# Tuning an antibody against a TerB family protein

The target is a TerB family tellurite resistance protein from Gammaproteobacteria.

Target sequence (residues cited without a prefix): MTRSHEISQVPSHVKMIMASISSYAKDGKYSVAELERIITIALEDGEVDADERRVLQTILEKASNVPFDDEVKPYITALSKLYL

Starting antibody Fv (heavy H: and light L:, each numbered sequentially): VH: EVQLVESGGGLVQPGGSLRLSCVASGFNFEYYQMNWVRQAPGKGLEWLSYIFVVGFLTYYADSVKGRFTISRDNAKNSMYLQMNSLRAEDTAVYYCVRSRVVYRNGEIAKMFESWGQGTLVTVSS VL: DIVMTQSPLSLPVTPGEPASISCRSSQSLLKNGLNFLDWYLQKPGQSPQLLIYLASDRESGVPDRFSGSGSGTDFTLKISRVEAEDVGVYYCMQSLNGFTFGQGTRLEIK

A model of the two together, with the target as the first chain:
């Protein structure tokens, strides 16, 4: 009998999407703390894979298209340069 | 293999300044949150400072807030601790520490997975 | 501010015997089913190393004779059979709000 795949844990990019939806639904924008949280989830395994990069790009595009605190803008710029 | 190598320790007079460096190798430094932890001679461990993957987000223990500044240069795989207004009680071995992150049950847990060998700072007349 | 208190501070042990170290926090470390408590060992002349995270999860490469237990405010590190290489100072650390170490427990062979 071939061993089937074990039940895997939720992939990091899915965790990032769920965290993003929860944050966005509260007030329609992102704080510095929410961006830090999402980035921290992405970097849990010490890598940024293609799925995680796509999710980051979508989140940063949303953050760029809505009014947000002035303190968030430098973080968006720095994160885009570092990972995108 | 993960390596963290501290340098810049030495003897300094009270009120003086010193800059510690930590050079990282064996991992993608830009993906990791980093910390400084110290240990006074014969004493326990004290967390001092944290820096996120982007250098704008930092946090400090009250004992060093306003006197110490953490920074990083991801292009050089390096982290720094600028220590000003040094006091006798700052005498310690200073460790460069890499955080590990676990996301579970909707919570982020951080633990100190990798430690350098430490660099000794002595503040004395 | 969360205060971490360890006992005993010094623990002489006969090789091959079990050892138990207690750690108590001034506030509950339990959040969403997780206890934000780690254990570190500092062997003589070495830097600290992570042993246990989230109260009970062993770090990779840590022998299974080490186990962590407890919840809320009371935590225990157990060594089922102490070996000579286990000597050193054991620290608990809370990570729920900032990072605070206990004062350490020095384990030695008597």
């Amino acid at each position: 009998m071939t061993r089937s795949h074990e039940i895997s844990q939720v992939p990091s990019h899915v965790k990032m999407i769920m965290a993003s939806i929860s944050s966005y639904a509260k007030d329609g924008k992102y704080s510095v703390a929410e961006l830090e949280r999402i980035i921290t989830i992405a970097l849990e395994d010490g890598e940024v894979d293609a799925d995680e990069r796509r999710v980051l790009q979508t989140i940063l595009e949303k953050a760029s298209n809505v009014p947000f605190d002035d303190e968030v803008k430098p973080y968006i710029t720095a994160l885009s340069k570092l990972y995108l | 293999e993960v390596q963290l190598v501290e340098s810049g320790g030495g003897l300094v007079q009270p009120g003086g300044s010193l800059r510690l460096s930590c050079v990282a190798s064996g991992f993608n430094f830009e993906y990791y949150q980093m910390n400084w932890v110290r240990q006074a001679p014969g004493k326990g461990l004290e967390w001092l400072s944290y820096i996120f993957v982007v250098g704008f987000l930092t946090y400090y223990a009250d004992s060093v807030k306003g006197r110490f500044t953490i920074s990083r240069d991801n292009a050089k795989n390096s982290m720094y601790l600028q220590m000003n207004s040094l006091r006798a009680e700052d005498t310690a071995v200073y460790y460069c520490v890499r955080s590990r992150v676990v996301y579970r049950n909707g919570e982020i847990a951080k633990m100190f997975e990798s430690w350098g060998q430490g660099t000794l700072v002595t503040v004395s007349s | 501010d969360i205060v971490m208190t360890q006992s005993p501070l010094s623990l002489p042990v006969t090789p091959g015997e079990p050892a138990s170290i207690s750690c108590r926090s001034s506030q509950s470390l339990l959040k969403n089913g997780l206890n934000f408590l780690d254990w570190y060992l500092q062997k003589p002349g070495q830097s600290p190393q992570l042993l246990i995270y989230l109260a009970s999860d062993r770090e990779s490469g840590v022998p299974d004779r080490f186990s962590g237990s407890g919840s809320g405010t009371d935590f225990t590190l157990k060594i089922s059979r102490v070996e000579a290489e286990d000597v050193g100072v054991y620290y608990c650390m809370q990570s729920l709000n900032g990072f605070t170490f206990g004062q350490g427990t020095r384990l030695e062979i008597k």

All structures and binding effects here are model predictions, not experimental findings.

## H:I108Q

Problem: H:Ile108, in CDR-H3, packs against Arg37 and Thr40. Evaluate the effect of H:I108Q on predicted affinity.

Solution: Predicted affinity falls sharply, and the substitution is dropped. No reliable pose emerges. In these surroundings, a polar amide may not replace isoleucine's packing.

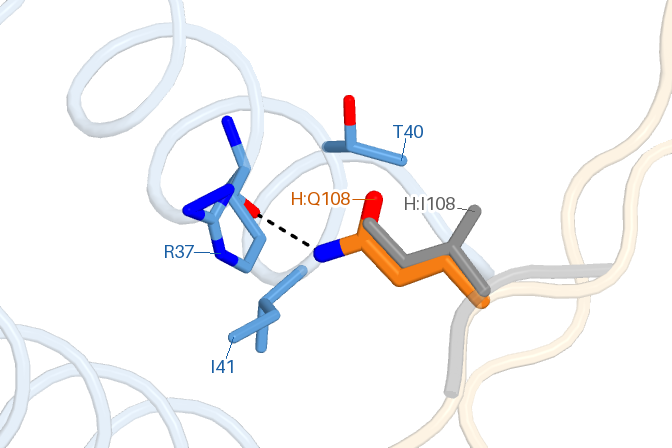
H:I108Q beside Arg37, Thr40 and Ile41, with the old side chain gray, the new one orange and target residues blue. In every panel, a dashed line is a polar contact in that particular model; the text follows the consensus of the predictions, so the two can differ.

## H:V101I

Problem: H:Val101, in CDR-H3, rests on Thr40. Is the H:V101I variant expected to bind less well than the starting antibody?

Solution: No, better binding is predicted, and this design becomes the parent sequence for further substitutions. Isoleucine also reaches Glu44, probably filling spare room with its extra carbon. Elsewhere, H:Leu57 gains Val32, H:Ile108 gains Ile41 and H:Tyr59 hydrogen-bonds to Glu36, while H:Val54 loses Tyr75.

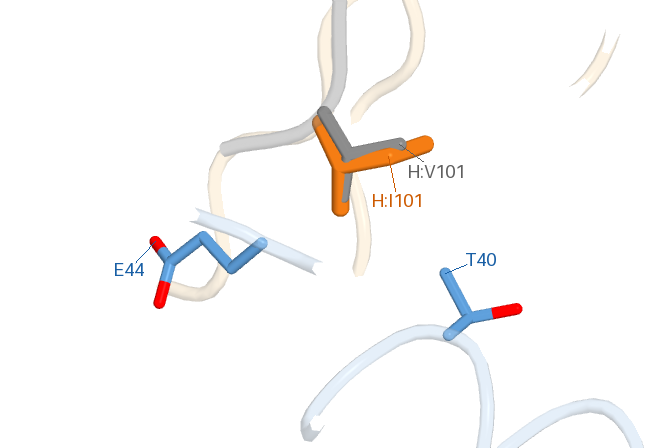
H:V101I with Thr40 and Glu44.

## H:Y50F

Problem: H:Tyr50, in CDR-H2, hydrogen-bonds to Glu36. Is the antibody predicted to bind better with H:Y50F?

Solution: No, it is predicted to bind worse, so tyrosine stays. Phenylalanine only grazes Glu36. Although H:Val54 regains Tyr75, removing the hydroxyl likely costs the carboxylate a useful partner.

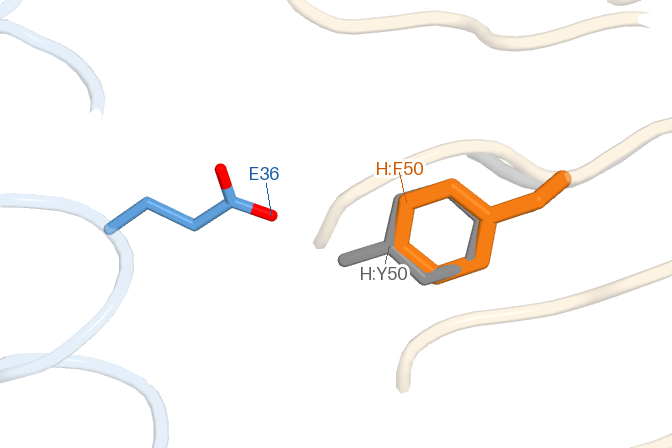
H:Y50F with Glu36.

## H:F27K, H:F56Y, H:L57V and H:Y59D

Problem: H:Phe27, in CDR-H1, makes no steady target contact. In CDR-H2, H:Phe56 touches Tyr75 and Ala78, H:Leu57 touches Val32, Glu36 and Tyr75, and H:Tyr59 hydrogen-bonds to Glu36. Explain whether the design with these four substitutions gains or loses predicted affinity.

Solution: The design loses much predicted affinity, has no dependable pose and is discarded. Aspartate might repel Glu36, but no single substitution can be blamed.

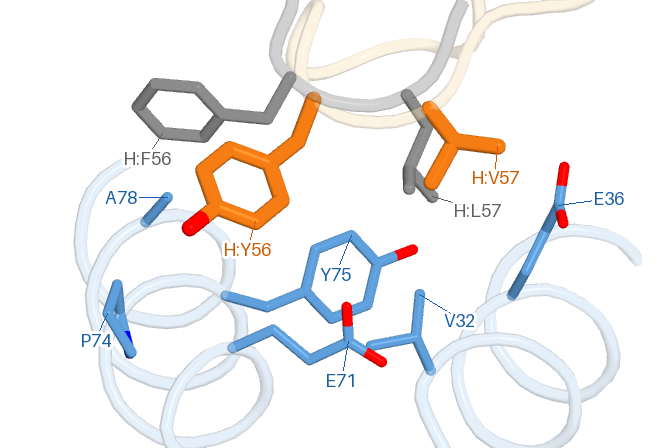
H:F56Y and H:L57V with Val32, Glu36, Tyr75 and Ala78.

## H:Y103N

Problem: H:Tyr103, in CDR-H3, packs against Lys15 and Ile41 and hydrogen-bonds to Arg37, with a backbone hydrogen bond to Glu44. Does H:Y103N undermine what the parent sequence does well?

Solution: Yes, predicted binding weakens, and the parent sequence stands. The pose is uncertain. Losing the ring's broad contact may go uncompensated in this background.

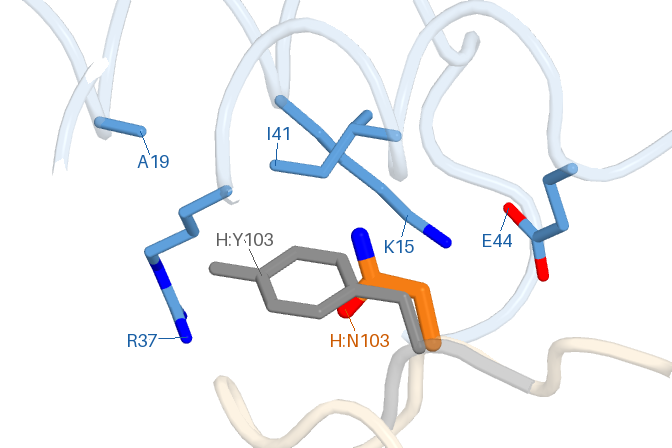
H:Y103N with Lys15, Arg37, Ile41 and Glu44.

## H:G106D

Problem: H:Gly106, in CDR-H3, makes a backbone hydrogen bond to Arg37. Evaluate the effect of H:G106D.

Solution: There is no discernible effect on computed affinity, so glycine remains. Aspartate keeps the bond and adds a salt bridge to Arg37. The cost of stripping water from both charges may cancel their attraction.

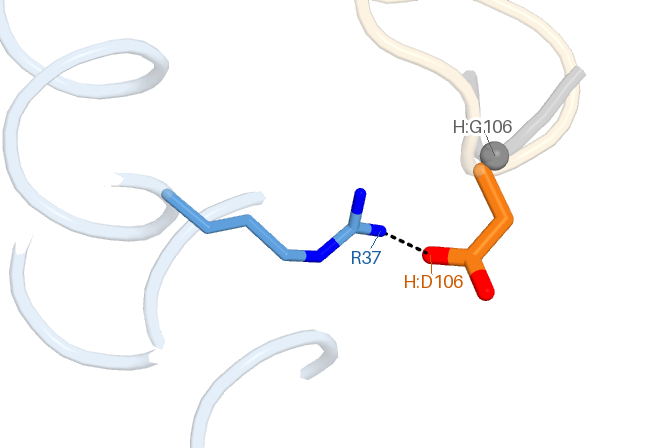
H:G106D with Arg37.

## H:E30V, H:Q33W, H:Y50N and H:F52Y

Problem: In CDR-H1, H:Glu30 touches Leu82 and has a backbone hydrogen bond to Tyr83, while H:Gln33 hydrogen-bonds to Thr40. In CDR-H2, H:Tyr50 bonds to Glu36, and H:Phe52 packs against Glu36 and Ile39. Is weaker binding expected with these four substitutions?

Solution: Yes, far weaker binding is predicted, and none is kept. No convincing pose forms. Larger side chains could crowd Glu36 and Thr40, though the individual effects are unresolved.

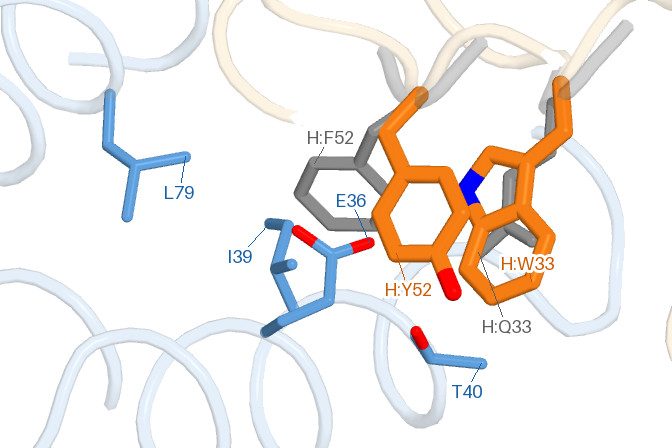
H:F52Y and H:Q33W with Glu36, Ile39 and Thr40.

## H:V54I

Problem: H:Val54, in CDR-H2, sits against Ala78 and Leu79. Is the antibody predicted to bind better with H:V54I?

Solution: No, modelled binding is worse, so valine stays. Isoleucine adds Tyr75, but H:Glu30 loses its packing on Leu82 and H:Ile108 loses Ile41. Extra bulk may nudge the antibody out of place.

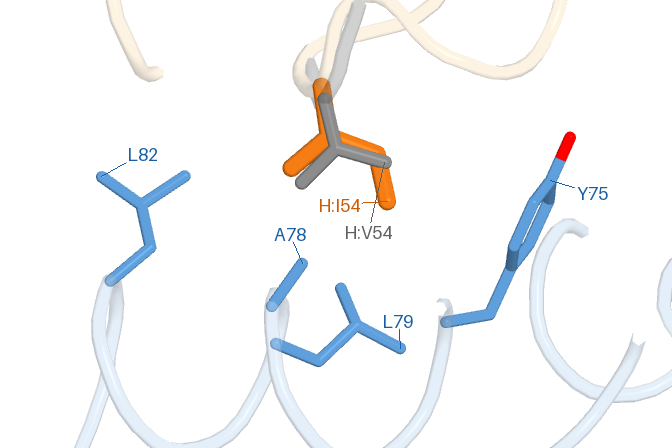
H:V54I with Tyr75, Ala78, Leu79 and Leu82.

## H:Y32H

Problem: H:Tyr32, in CDR-H1, lies against Gly46 in a target loop. Explain whether the H:Y32H variant gains or loses computed affinity.

Solution: Neither; predicted affinity is about the same, and tyrosine is retained. Histidine scarcely meets Gly46, suggesting that this contact contributes little.

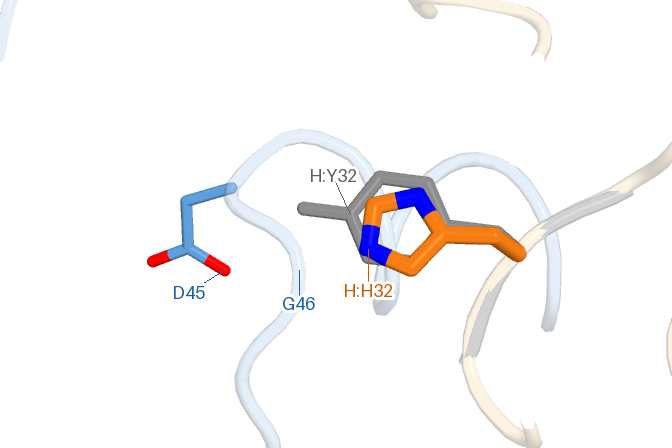
H:Y32H with Asp45 and Gly46.

## H:F52N, H:V53T, H:Y103N and H:I108Q

Problem: In CDR-H2, H:Phe52 touches Glu36 and Ile39, and H:Val53 touches Leu43 and Tyr83. In CDR-H3, H:Tyr103 engages Lys15, Arg37, Ile41 and Glu44, while H:Ile108 covers Arg37, Thr40 and Ile41. Do these four substitutions undermine the parent sequence?

Solution: No, they build on it: predicted binding improves, and this becomes the parent sequence. Hydrogen bonds now join H:Asn52 to Glu36, H:Thr53 to Tyr83, H:Asn103 to Glu44 and H:Gln108 to the Arg37 backbone, and each residue retains some packing. H:Gln33 gains a bond to Glu36 as H:Tyr50 loses its own, and the H:Glu30 backbone releases Tyr83.

H:Y103N and H:I108Q are each unfavorable alone. Together, the four polar groups may permit a fit that neither reaches singly, so the credit belongs to the set.

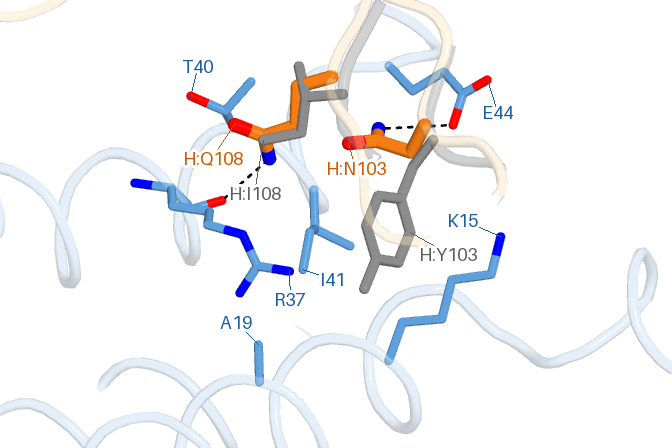
H:Y103N and H:I108Q with Arg37, Thr40, Ile41 and Glu44.

## H:E30A, H:Y32Q, H:F56K and H:I101Y

Problem: H:Glu30 touches Leu82, and H:Tyr32 touches Gly46. H:Phe56 lies against Val32, Pro74 and Tyr75, and H:Ile101 against Thr40 and Leu43. Evaluate the four substitutions together.

Solution: Predicted affinity drops steeply, no trustworthy pose is found, and the design is set aside. Lysine on a hydrophobic patch and a bulky ring at H:101 are plausible but unseparated causes.

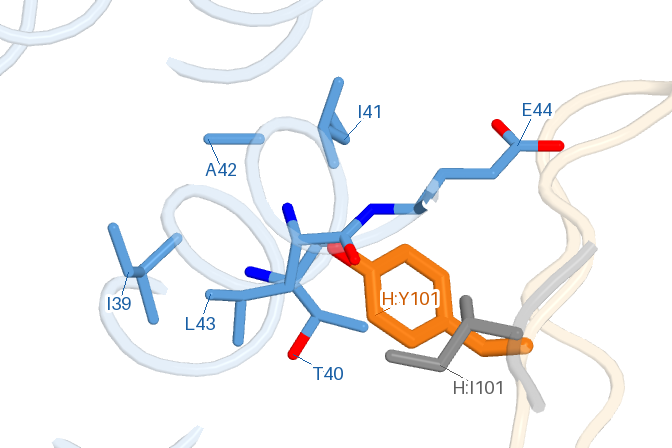
H:I101Y laid onto the parent sequence's pose, near Thr40, Leu43 and Glu44.

## H:Q33H

Problem: H:Gln33 hydrogen-bonds to both Glu36 and Thr40. Is the H:Q33H variant expected to bind less well than the parent sequence?

Solution: Yes, weaker binding is predicted, so glutamine stays. Histidine bonds to Glu36 but merely rests against Thr40, and H:Thr53 loses Leu43. A flexible amide probably bridges the two partners better than a rigid ring.

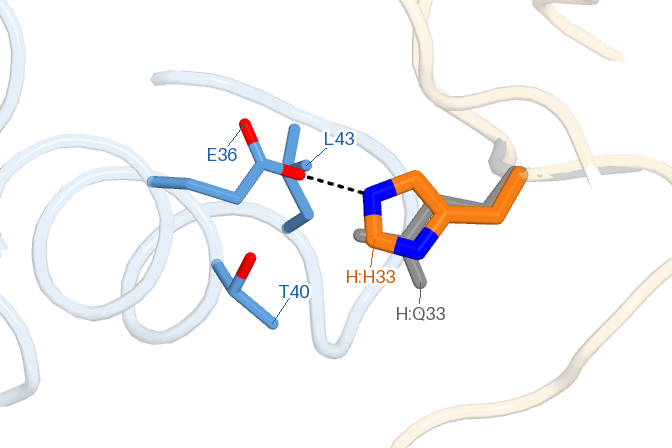
H:Q33H with Glu36, Thr40 and Leu43.

## H:Y31R, H:F56H, H:I101V and H:V102Y

Problem: H:Tyr31, in CDR-H1, packs against Leu43, Gly46, Glu47, Val48 and Tyr83 and hydrogen-bonds to Arg53. H:Phe56 covers Val32, Pro74 and Tyr75, H:Ile101 meets Thr40 and Leu43, and H:Val102 brushes Glu44. Is the antibody predicted to bind better with these four substitutions?

Solution: No, it is predicted to bind far worse, and none is adopted. H:Arg31 keeps only Gly46 and Tyr83 and brings positive charge near Arg53. H:His56 keeps only Tyr75 and H:Val101 only Thr40, while H:Tyr102 still just brushes Glu44. Lost packing and repulsion probably combine.

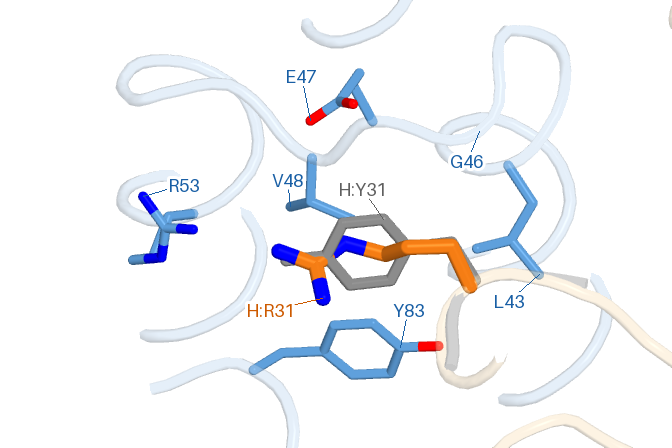
H:Y31R with Leu43, Gly46, Arg53 and Tyr83.

## H:I101L

Problem: H:Ile101 packs against Thr40 and Leu43. Explain whether the H:I101L variant gains or loses modelled affinity.

Solution: It loses a great deal of predicted affinity and is dropped. Leucine misses Leu43. H:Gln33 loses its bond to Thr40, H:Gln108 trades packing there for a bond, and the H:Glu30 backbone regains Tyr83. Since leucine and isoleucine are isomers, the branch position likely matters.

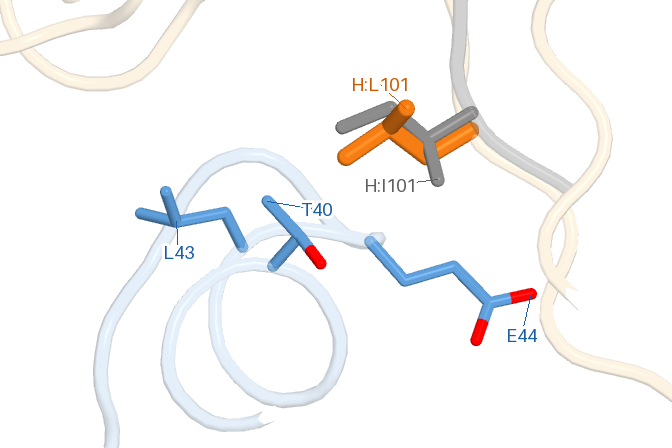
H:I101L with Thr40, Leu43 and Glu44.

## H:E30P

Problem: H:Glu30 packs against Leu82. Does H:E30P undermine the parent sequence?

Solution: No, predicted binding improves, and this becomes the parent sequence. Proline still meets Leu82, while H:Thr53 loses Leu43, so the contacts do not explain the gain. Proline may stiffen CDR-H1 or suit leucine better than a charged residue does.

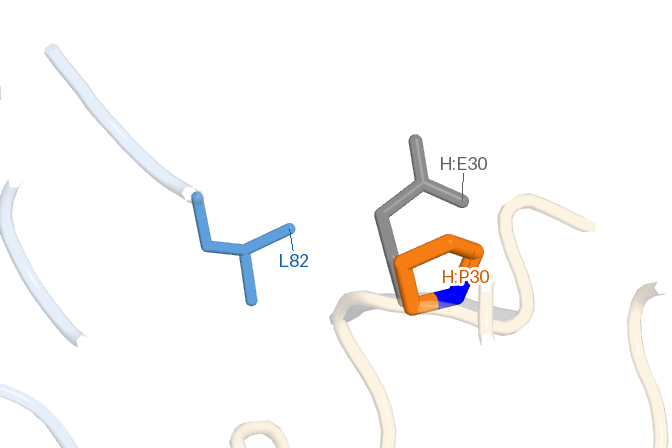
H:E30P with Leu82.

## H:Y31E

Problem: H:Tyr31 now touches Leu43, Gly46, Glu47, Val48, Leu82 and Tyr83. Evaluate the effect of H:Y31E.

Solution: Computed affinity decreases greatly, with no credible pose, and tyrosine stays. Glutamate probably cannot reproduce the ring's packing and may repel Glu47.

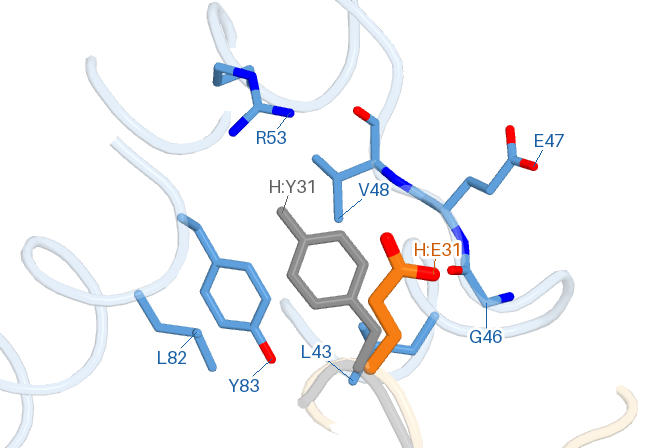
H:Y31E laid onto the parent sequence's pose, near Leu43, Glu47, Arg53 and Tyr83.

## H:Y31Q

Problem: H:Tyr31 spans Leu43, the Gly46–Val48 loop, Leu82 and Tyr83. Is weaker binding expected with the uncharged H:Y31Q?

Solution: Yes, much weaker binding is predicted, and the substitution is not kept. Glutamine holds only Gly46 and Tyr83. Contacts gained by H:Thr53 with Leu43, H:Phe56 with Glu71 and H:Gly106 with Arg37 do not compensate. This site apparently needs the ring's breadth, whatever the replacement's charge.

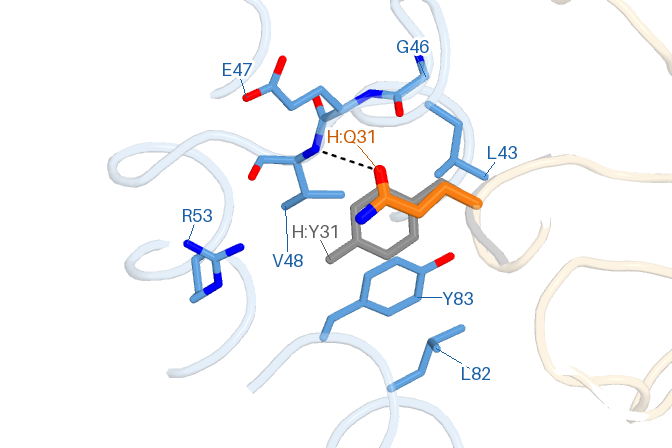
H:Y31Q with Leu43, Gly46, Val48, Leu82 and Tyr83.

## H:I101M

Problem: H:Ile101 sits against Thr40 and Leu43. Is the antibody predicted to bind better with H:I101M?

Solution: No, predicted binding is worse, so isoleucine remains. Unbranched methionine touches only Thr40, again suggesting that shape matters beyond hydrophobicity.

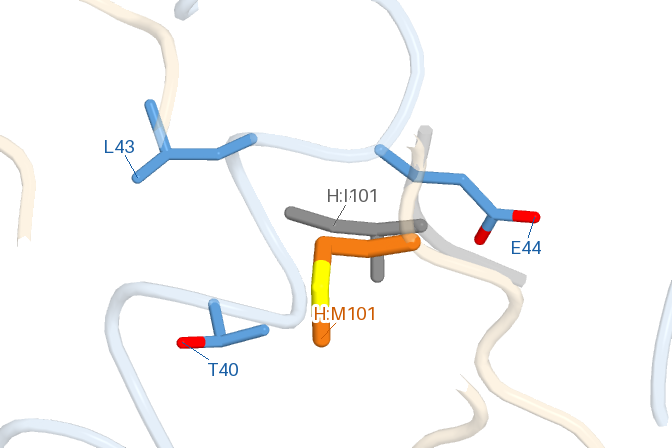
H:I101M with Thr40, Leu43 and Glu44.

## What the target wants from a binder

The best design carries H:E30P, H:F52N, H:V53T, H:V101I, H:Y103N and H:I108Q. It is predicted to bind far better than the start, with moderate confidence in the modelled interface.

Final sequence: VH: EVQLVESGGGLVQPGGSLRLSCVASGFNFPYYQMNWVRQAPGKGLEWLSYINTVGFLTYYADSVKGRFTISRDNAKNSMYLQMNSLRAEDTAVYYCVRSRIVNRNGEQAKMFESWGQGTLVTVSS VL: DIVMTQSPLSLPVTPGEPASISCRSSQSLLKNGLNFLDWYLQKPGQSPQLLIYLASDRESGVPDRFSGSGSGTDFTLKISRVEAEDVGVYYCMQSLNGFTFGQGTRLEIK

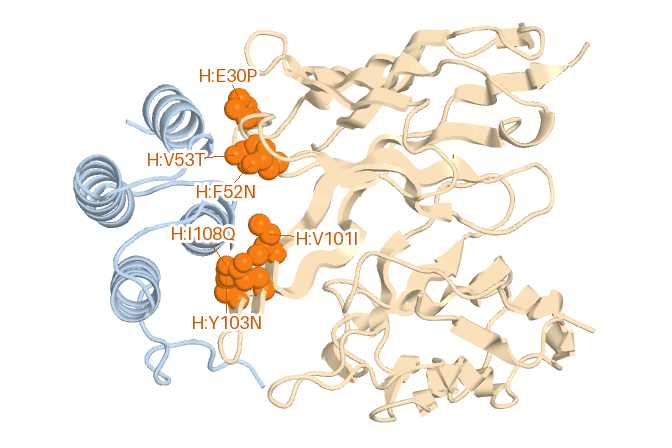
The final complex, with the target pale blue, the antibody pale orange and side chains that differ from the start as orange spheres.

The heavy chain carries the interface. The predictions favor a broad tyrosine ring at H:31, between Leu43, the Gly46–Val48 loop and Tyr83, and isoleucine at H:101 against Thr40 and Leu43. Proline at H:30 and compact valine at H:54 suit the surface around Leu82. H:Phe56 and H:Leu57 cover the patch around Val32, though neither is varied alone.

Along the helix from Glu36 to Glu44, the predictions favor neutral hydrogen-bonding groups: glutamine at H:33, plus H:Asn52, H:Asn103 and H:Gln108, introduced as a set with H:Thr53, which bonds to Tyr83.

They disfavor removing the H:31 ring, enlarging H:54, placing histidine at H:33, or putting leucine or methionine at H:101. An added salt bridge to Arg37 brings no predicted benefit, and a substitution judged alone may behave differently in combination.